# Tuning an antibody Fv against the sulfur carrier protein ThiS

Target, ThiS from Bacteroidota: MKIILNNREEVFEQDKITVNQLLELKSFSFKMLVIKLNGQLIKKTDYDTTFVQDGDDLMVLHLISGG

Starting Fv: VH: EVQLVESGGGLVQPGGSLRLSCAASGFTLSSYQMSWVRQAPGKGLEWVANILALTGAIYYLDSLKGRFTISRDNAKNSLYLQMNSLRAEDTAVYYCARVDREEGNAMDPWGQGTLVTVSS VL: DIQMTQSPSSLSASVGDRVTITCRASQGIYNNVAWYQQKPGKAPKLLLYAADDLQSGVPSRFSGSGSGTDFTLTISSLQPEDFATYYCQQTADPRTTFGQGTKVEIK

Modelled complex:
């Protein structure tokens, strides 16, 4: 699949994966993440049941504490 | 208590094969990314292979691809490293390690290591 | 692949000294660095992850800093049990890599 990840094109061999699988493939491990899929906020409890597929726009933001 | 115990090391001739085992206790091995890391005598740490938990994706150090195979057996809660066509430069202590994404993909715990000596 | 260049390769210090070890990544890796301590004949022990997060059970004299490409491990007051070899690791890629190590010896 081809998606926009953090405003850049990204290609994955898989056609459809969960948010958690994507985080694993990218080694994303930040403690305080905000994830938006096509503009919709995705809660951590939904990472295993929310799918990312071709043409999606995914934002994975690391929140810095303080301020 | 979370533990990893490696076994299967020993003396082998060049061109030979060994299979290393890593028995996990205190956690479900298939729920974590797992790694093999080696250390030649007097040298630093060198990553060997990873197997990811969710995707099952596997990665190898490029120079070892085709000779080494990482695998796991969920029923035995064990990780394996099959090493073929062994060379003198593969002589090292081999560690298995658990990788936790919640801890920045750092490695904790490590096993005690098992020594592989490749010598004629 | 992302390379980690660690310096110095060795240093001599006295008990009570402040010790600083640096690690540089060949590209930006955010805070994706772990630090390990290894004593002879033992497995590495995790000290810090995510650049500055202290692992449970690790003394507070160990601290980490940095982001992007330049990272530092600091021991604020060196103790006799801290004479060991230290490694950094990039954790930004499934193909993880280690620095070459820093041996801390008694002066």
């Amino acid at each position: 699949m081809k998606i926009i990840l953090n405003n850049r094109e990204e290609v994955f061999e898989q056609d459809k994966i969960t948010v958690n699988q994507l985080l694993e493939l990218k080694s994303f491990s930040f403690k305080m993440l905000v994830i938006k899929l096509n503009g919709q906020l995705i809660k951590k409890t939904d990472y295993d049941t929310t799918f990312v597929q071709d043409g999606d726009d995914l934002m994975v933001l690391h929140l810095i504490s303080g301020g | 208590e979370v533990q990893l115990v490696e076994s299967g090391g020993g003396l082998v001739q060049p061109g030979g094969s060994l299979r290393l085992s890593c028995a996990a206790s205190g956690f479900t091995l298939s729920s974590y990314q797992m790694s093999w890391v080696r250390q030649a005598p007097g040298k630093g740490l060198e990553w060997v292979a990873n197997i990811l938990a969710l995707t099952g994706a596997i990665y190898y150090l490029d120079s070892l691809k085709g000779r080494f195979t990482i695998s796991r057996d969920n029923a035995k809660n064990s990780l394996y490293l099959q090493m073929n066509s062994l060379r003198a430069e593969d002589t090292a202590v081999y560690y298995c390690a658990r990788v936790d994404r919640e801890e920045g993909n750092a490695m904790d715990p490590w096993g005690q290591g098992t020594l592989v000596t490749v010598s004629s | 692949d992302i390379q980690m260049t660690q310096s110095p390769s060795s240093l001599s210090a006295s008990v009570g000294d402040r010790v600083t070890i640096t690690c540089r990544a060949s590209q930006g890796i955010y805070n994706n660095v772990a630090w390990y301590q290894q004593k002879p004949g033992k497995a590495p022990k995790l000290l810090l992850y995510a650049a500055d997060d202290l692992q449970s059970g690790v003394p507070s004299r160990f601290s980490g800093s940095g982001s992007g490409t330049d990272f530092t491990l600091t021991i604020s007051s060196l103790q006799p049990e801290d004479f060991a070899t230290y490694y950094c690791q990039q954790t930004a890629d499934p193909r993880t890599t280690f620095g070459q190590g820093t041996k801390v010896e008694i002066k």

The site centred on the target helix from Asn20 to Lys26 and the following loop, Ser27 to Phe30. In the starting design, CDR-H2 lay against the helix and hydrogen-bonded to Glu24, CDR-H3 reached Asn20 and the loop, and CDR-L1 covered Phe30.

None of these binders was made or assayed; all structures and outcomes were computed. Numbering is sequential along each chain. Binder residues carry a VH or VL label, and unlabelled residues belong to the target. Each mutant was built on, and compared with, the best design so far, called the incumbent.

## Mutant 1

VL Tyr30Trp came out level with the starting design in the prediction and was not kept. The CDR-L1 tyrosine had rested against Phe30, whereas tryptophan only grazed His62. A larger ring alone brought no evident benefit.

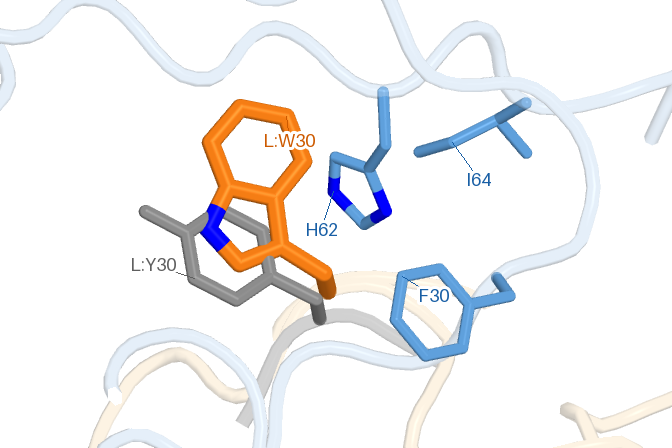
VL Tyr30Trp near Phe30, His62 and Ile64, with the old side chain gray, the new one orange and target residues blue. These views use one predicted model apiece and draw its polar contacts as dashes; only those that persist from model to model count as bonds in the text.

## Mutant 2

Combining VH Gly104Ala, VL Tyr30Trp and VL Asn32Leu gave a design expected to be a stronger binder, and it became the incumbent. This time the tryptophan lay against both Phe30 and His62. Leucine also settled against Phe30, where asparagine had only brushed Ser29 and Phe30. The CDR-H3 alanine, like glycine, hardly reached Ser29, and VH Asn105 lost its hydrogen bond to the Ser27 backbone. Better nonpolar cover for the Phe30 ring is a plausible explanation, although the leucine was not tried alone.

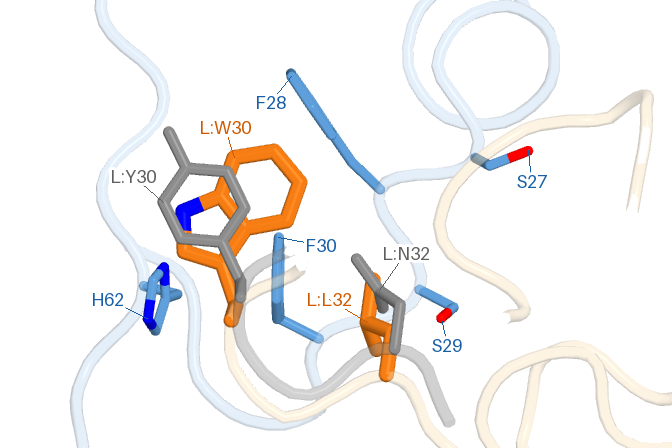
VL Tyr30Trp and VL Asn32Leu beside the Ser27 to Phe30 loop and His62.

## Mutant 3

VL Pro94Gly came out ahead in the prediction and was carried forward. The CDR-L3 proline had made only glancing contact with Leu25 and Ser27; glycine formed a backbone hydrogen bond to Ser27. VH Asn105 regained its bond to the Ser27 backbone and added one to Ser29, while VH Arg101 shifted its packing from Ser29 to Glu24. Glycine has the backbone NH and flexibility that proline lacks, which probably let the loops fit more closely.

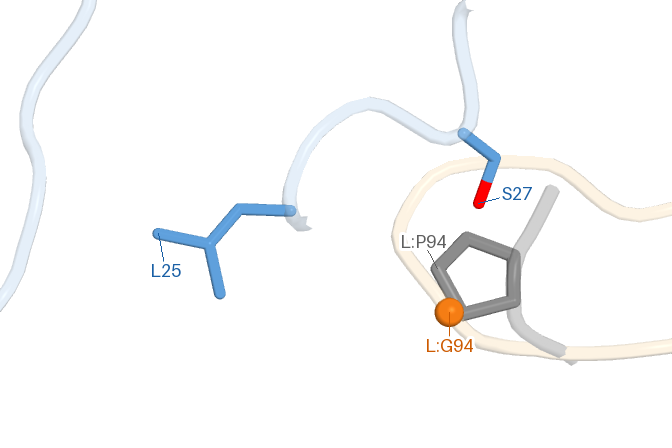
VL Pro94Gly with Leu25 and Ser27.

## Mutant 4

VH Leu52Phe was expected to be a weaker binder, so the incumbent stayed. Either side chain at this CDR-H2 position sat against Glu24 and Leu25. The losses appeared in CDR-H3, where VH Arg101 left Glu24 and VH Asn105 gave up its hydrogen bonds to Ser27 and Ser29. In this background, the bulkier ring may have nudged the Fv out of its close fit.

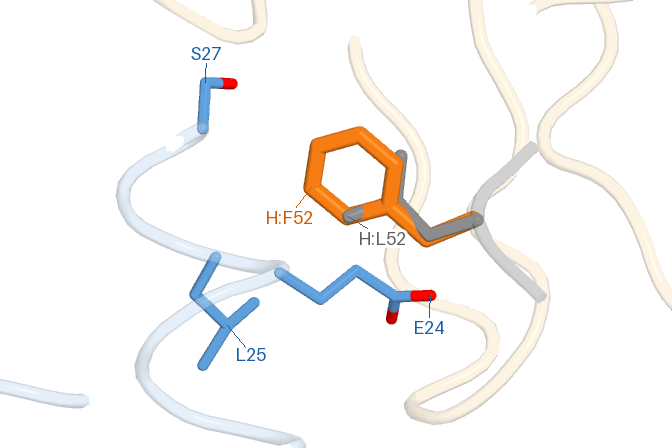
VH Leu52Phe with Glu24, Leu25 and Ser27.

## Mutant 5

Together, VH Leu52Phe, VH Arg101Thr and VL Ala92Ser left the prediction essentially unchanged and were not adopted. Phenylalanine again met Glu24 and Leu25, and serine, like alanine, skimmed Lys26 and Ser27. Threonine surrendered arginine's hydrogen bond to Asn20 and its contact with Glu24. Its backbone instead bonded to Ser29, as did those of VH Ala104 and VH Asn105, the latter losing its side-chain bond there. These backbone bonds may have offset the losses.

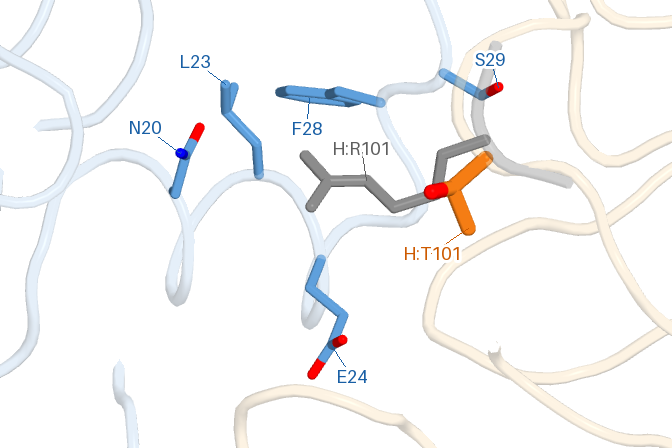
VH Arg101Thr among Asn20, Leu23, Glu24, Phe28 and Ser29.

## Mutant 6

The mutant carrying VH Gln33Glu, VH Leu52Phe and VH Tyr59Arg fell behind in the prediction and was dropped. VH position 33 had no lasting target contact in either form, phenylalanine kept leucine's partners, and arginine lost tyrosine's faint touch on Leu25. VH Arg101 traded Glu24 for Ser29 and the Asn20 backbone. VH Asn105 lost its bond to Ser29, and VL Trp30 lost a contact with Phe28, suggesting a looser hold on the target loop.

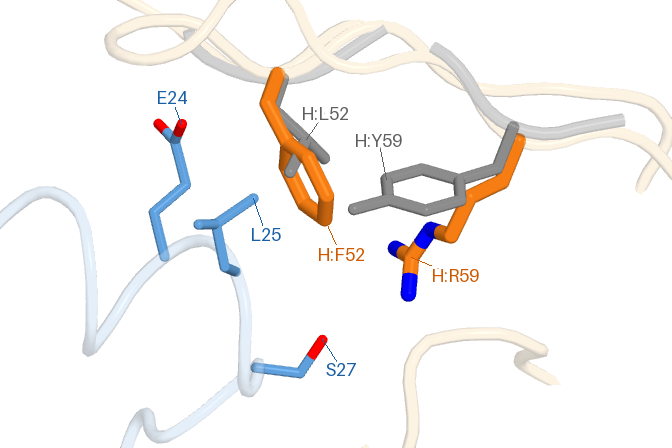
VH Leu52Phe and VH Tyr59Arg near Glu24, Leu25 and Ser27.

## Mutant 7

With VH Gln33Glu, VH Thr55Ile and VL Ala92Ser, the design moved ahead in the prediction and became the incumbent. In CDR-H2, isoleucine gave up threonine's side-chain hydrogen bond to Glu24 but kept the backbone one, and extended the packing from Gln21 and Leu25 to Gln14. VH Arg101 added contact with Ser29, while the glutamate and serine changed no contacts of their own. Extra hydrocarbon beside Leu25 and the glutamine side chains could explain the gain, but no mutant separated the three mutations.

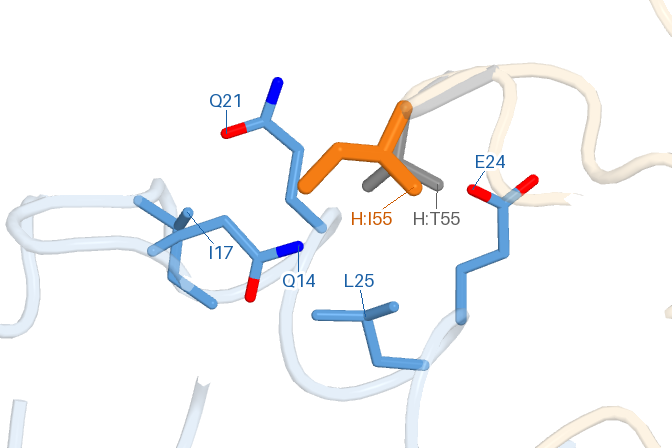
VH Thr55Ile among Gln14, Ile17, Gln21, Glu24 and Leu25.

## Mutant 8

VH Leu52Phe, applied alone to the new incumbent, produced a predicted tie, and leucine was retained. Both residues contacted Glu24 and Leu25, and this time the CDR-H3 contacts survived. The ring's cost apparently depended on the surrounding sequence, but in neither background did it find a new partner.

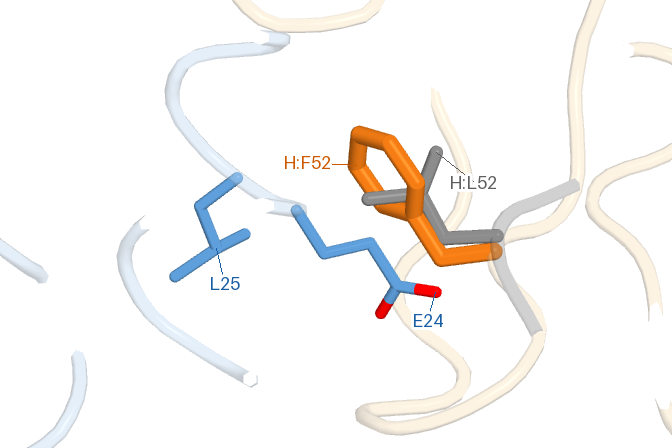
VH Leu52Phe beside Glu24 and Leu25.

## Mutant 9

VH Leu52Asn, VL Ser92Thr and VL Asp93Glu yielded an expected weaker binder and were discarded. Asparagine kept Glu24 but lost Leu25, and VH Ile55 slipped off Gln14. Threonine remained as marginal as serine. Glutamate preserved aspartate's salt bridge to Lys26, its backbone bonds to Lys26 and Ser27, and its closeness to the like-charged Glu10, while adding packing against Lys26. Reduced nonpolar cover over Leu25 seems the likeliest cost.

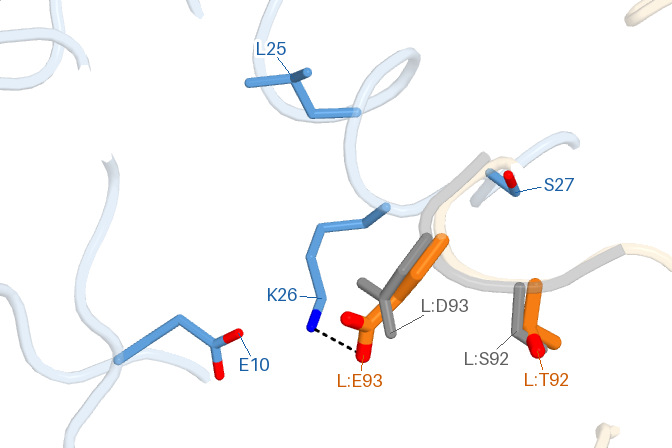
VL Asp93Glu and VL Ser92Thr near Glu10, Leu25, Lys26 and Ser27.

## Mutant 10

VH Arg101Ser, VH Asn105Tyr and VL Thr91Ala put the design far behind in the prediction, and none was kept. The mutant could not be placed reliably on the target, so its contacts are unknown. In the incumbent, arginine had spanned Asn20, Glu24 and Ser29, asparagine had bonded to Ser27 and Ser29, and threonine had just reached Ser27. A short serine and a bulky tyrosine probably could not rebuild that polar network.

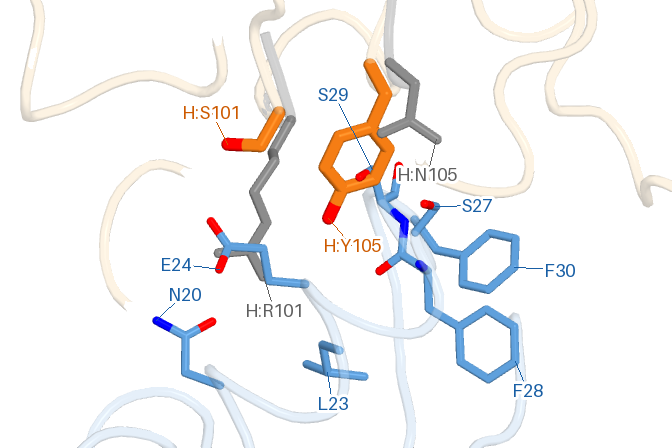
VH Asn105Tyr and VH Arg101Ser, overlaid on the incumbent's pose, near Asn20, Glu24, Ser27 and Ser29.

## Mutant 11

VH Ile55Asn, VL Asn31Ile and VL Leu32Val were expected to make a much weaker binder and were rejected. The original residues had contacted, respectively, the Gln14, Gln21 and Leu25 patch, His62, and Phe30. No trustworthy arrangement of the new complex emerged. A polar amide beside Leu25 or a shorter side chain at Phe30 might have hurt, but this is conjecture.

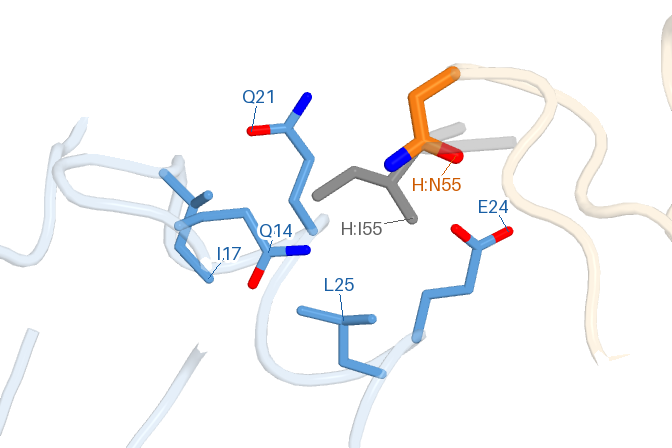
VH Ile55Asn, overlaid on the incumbent's pose, near Gln14, Gln21, Glu24 and Leu25.

## Mutant 12

The combination of VH Ile55Leu, VL Asn31Leu and VL Asp52Gly trailed in the prediction, leaving the incumbent in place. VH Leu55 held Gln21, Leu25 and the backbone bond to Glu24, but missed Gln14. VL Leu31 lost His62, and the CDR-L2 glycine lost aspartate's slight contact with Gly67. Any of these losses could have contributed; the first suggests that branching matters even between side chains of equal size.

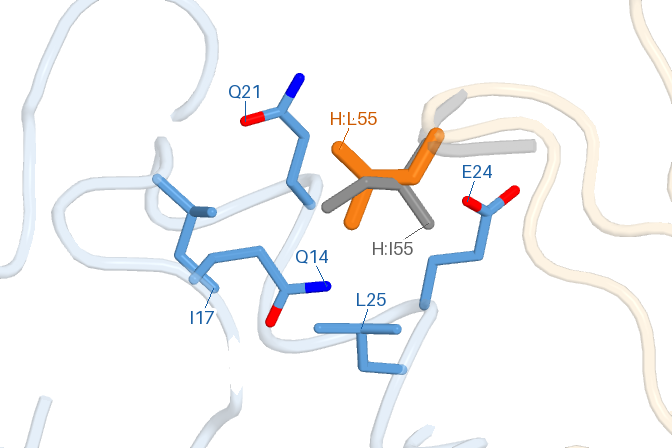
VH Ile55Leu among Gln14, Ile17, Gln21, Glu24 and Leu25.

## Mutant 13

Rewriting CDR-L1 with VL Trp30Tyr, VL Asn31Gly and VL Leu32Asp sharply weakened predicted binding, so the incumbent stood. Tyrosine kept Phe28 but exchanged Phe30 for His62, which glycine no longer reached. Aspartate also left Phe30 and hydrogen-bonded to Ser29. VH Arg101 moved from Ser29 to Leu23 and Phe30, and VH Glu102 also met Phe30, while VH Ile55 lost Gln14 and VH Asn105 its Ser29 bond. Charged side chains were probably poor substitutes for tryptophan and leucine around the Phe30 ring.

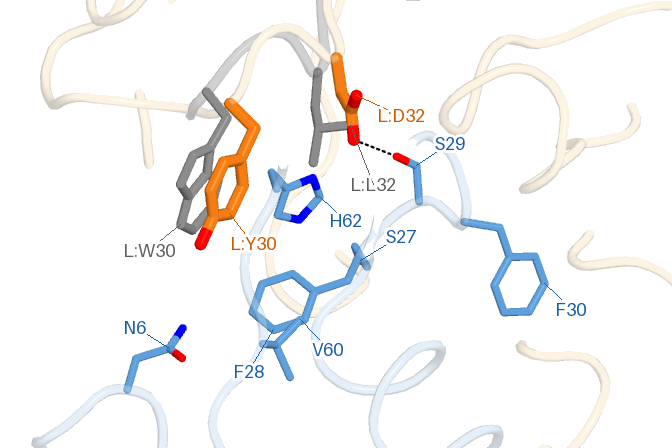
VL Trp30Tyr and VL Leu32Asp near Phe28, Ser29, Phe30 and His62.

## Mutant 14

VH Leu54Ile, VH Ala104Ile and VL Asn31Met came out far behind in the prediction and were set aside. VH Ile54 reproduced leucine's contacts with Asn20, Gln21 and Glu24, and methionine added Phe30 to His62. However, VH Ile104 lost alanine's light touch on Ser29, VH Arg101 lost its Asn20 bond and Ser29 contact, and VH Asn105 lost its Ser27 bond while pressing against Ser29. Bulk at VH position 104 may have distorted CDR-H3, though that mutation was not isolated.

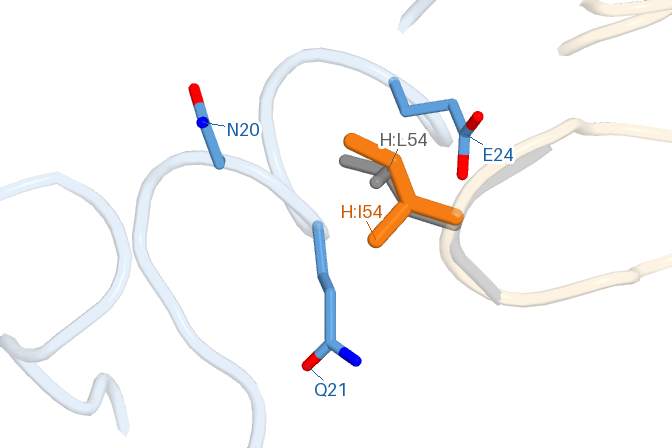
VH Leu54Ile with Asn20, Gln21 and Glu24.

## Mutant 15

VH Ile55Lys alone was expected to be a far weaker binder and was not retained. Isoleucine had lain against Gln14, Gln21 and Leu25; with lysine, the modelled complex was too uncertain to read. Despite the nearby acidic Glu24, this patch appeared to prefer a compact, uncharged side chain to a long cation that is costly to bury.

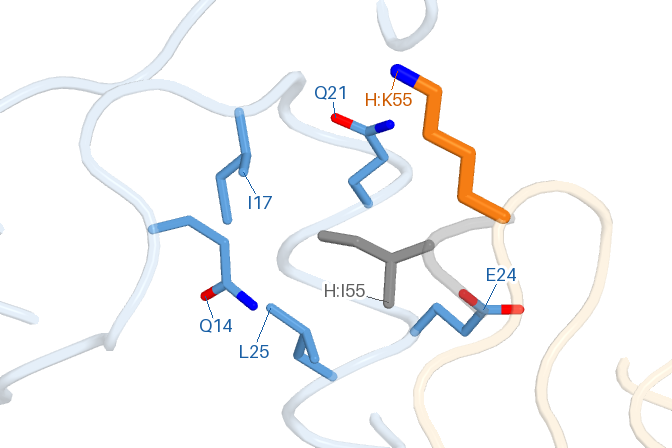
VH Ile55Lys, overlaid on the incumbent's pose, near Gln14, Gln21, Glu24 and Leu25.

## What ThiS asks of a binder

Mutant 7 was the best design overall, far ahead of the start in the prediction and with a confidently modelled interface. It carried VH Gln33Glu, VH Thr55Ile, VH Gly104Ala, VL Tyr30Trp, VL Asn32Leu, VL Ala92Ser and VL Pro94Gly.

Final Fv: VH: EVQLVESGGGLVQPGGSLRLSCAASGFTLSSYEMSWVRQAPGKGLEWVANILALIGAIYYLDSLKGRFTISRDNAKNSLYLQMNSLRAEDTAVYYCARVDREEANAMDPWGQGTLVTVSS VL: DIQMTQSPSSLSASVGDRVTITCRASQGIWNLVAWYQQKPGKAPKLLLYAADDLQSGVPSRFSGSGSGTDFTLTISSLQPEDFATYYCQQTSDGRTTFGQGTKVEIK

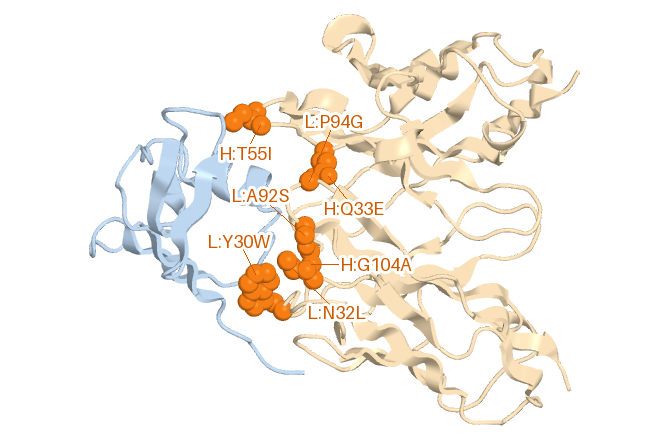
The final complex, with the target pale blue, the binder pale orange and side chains that differ from the start as orange spheres.

Along the helix, the predictions favored aliphatic side chains at VH Leu52, VH Leu54 and VH Ile55, with the CDR-H2 backbone bonding to Glu24. In the middle they favored polar partners: VH Arg101 for Asn20, VH Asn105 for Ser27 and Ser29, and VL Asp93 for Lys26. Glycine at VL position 94, bonding to Ser27, was the only gain traced to a single mutation. At the aromatic end they favored nonpolar cover, with VL Trp30 over Phe28 and Phe30 and VL Leu32 against Phe30, alongside VL Asn31 at His62.

The predictions argued against lysine at VH position 55 and proline at VL position 94, and gave no reason to put phenylalanine at VH position 52. Less certainly, because these mutations came in groups, they disfavored asparagine over Leu25, charge beside Phe30, and bulky residues at VH positions 104 and 105.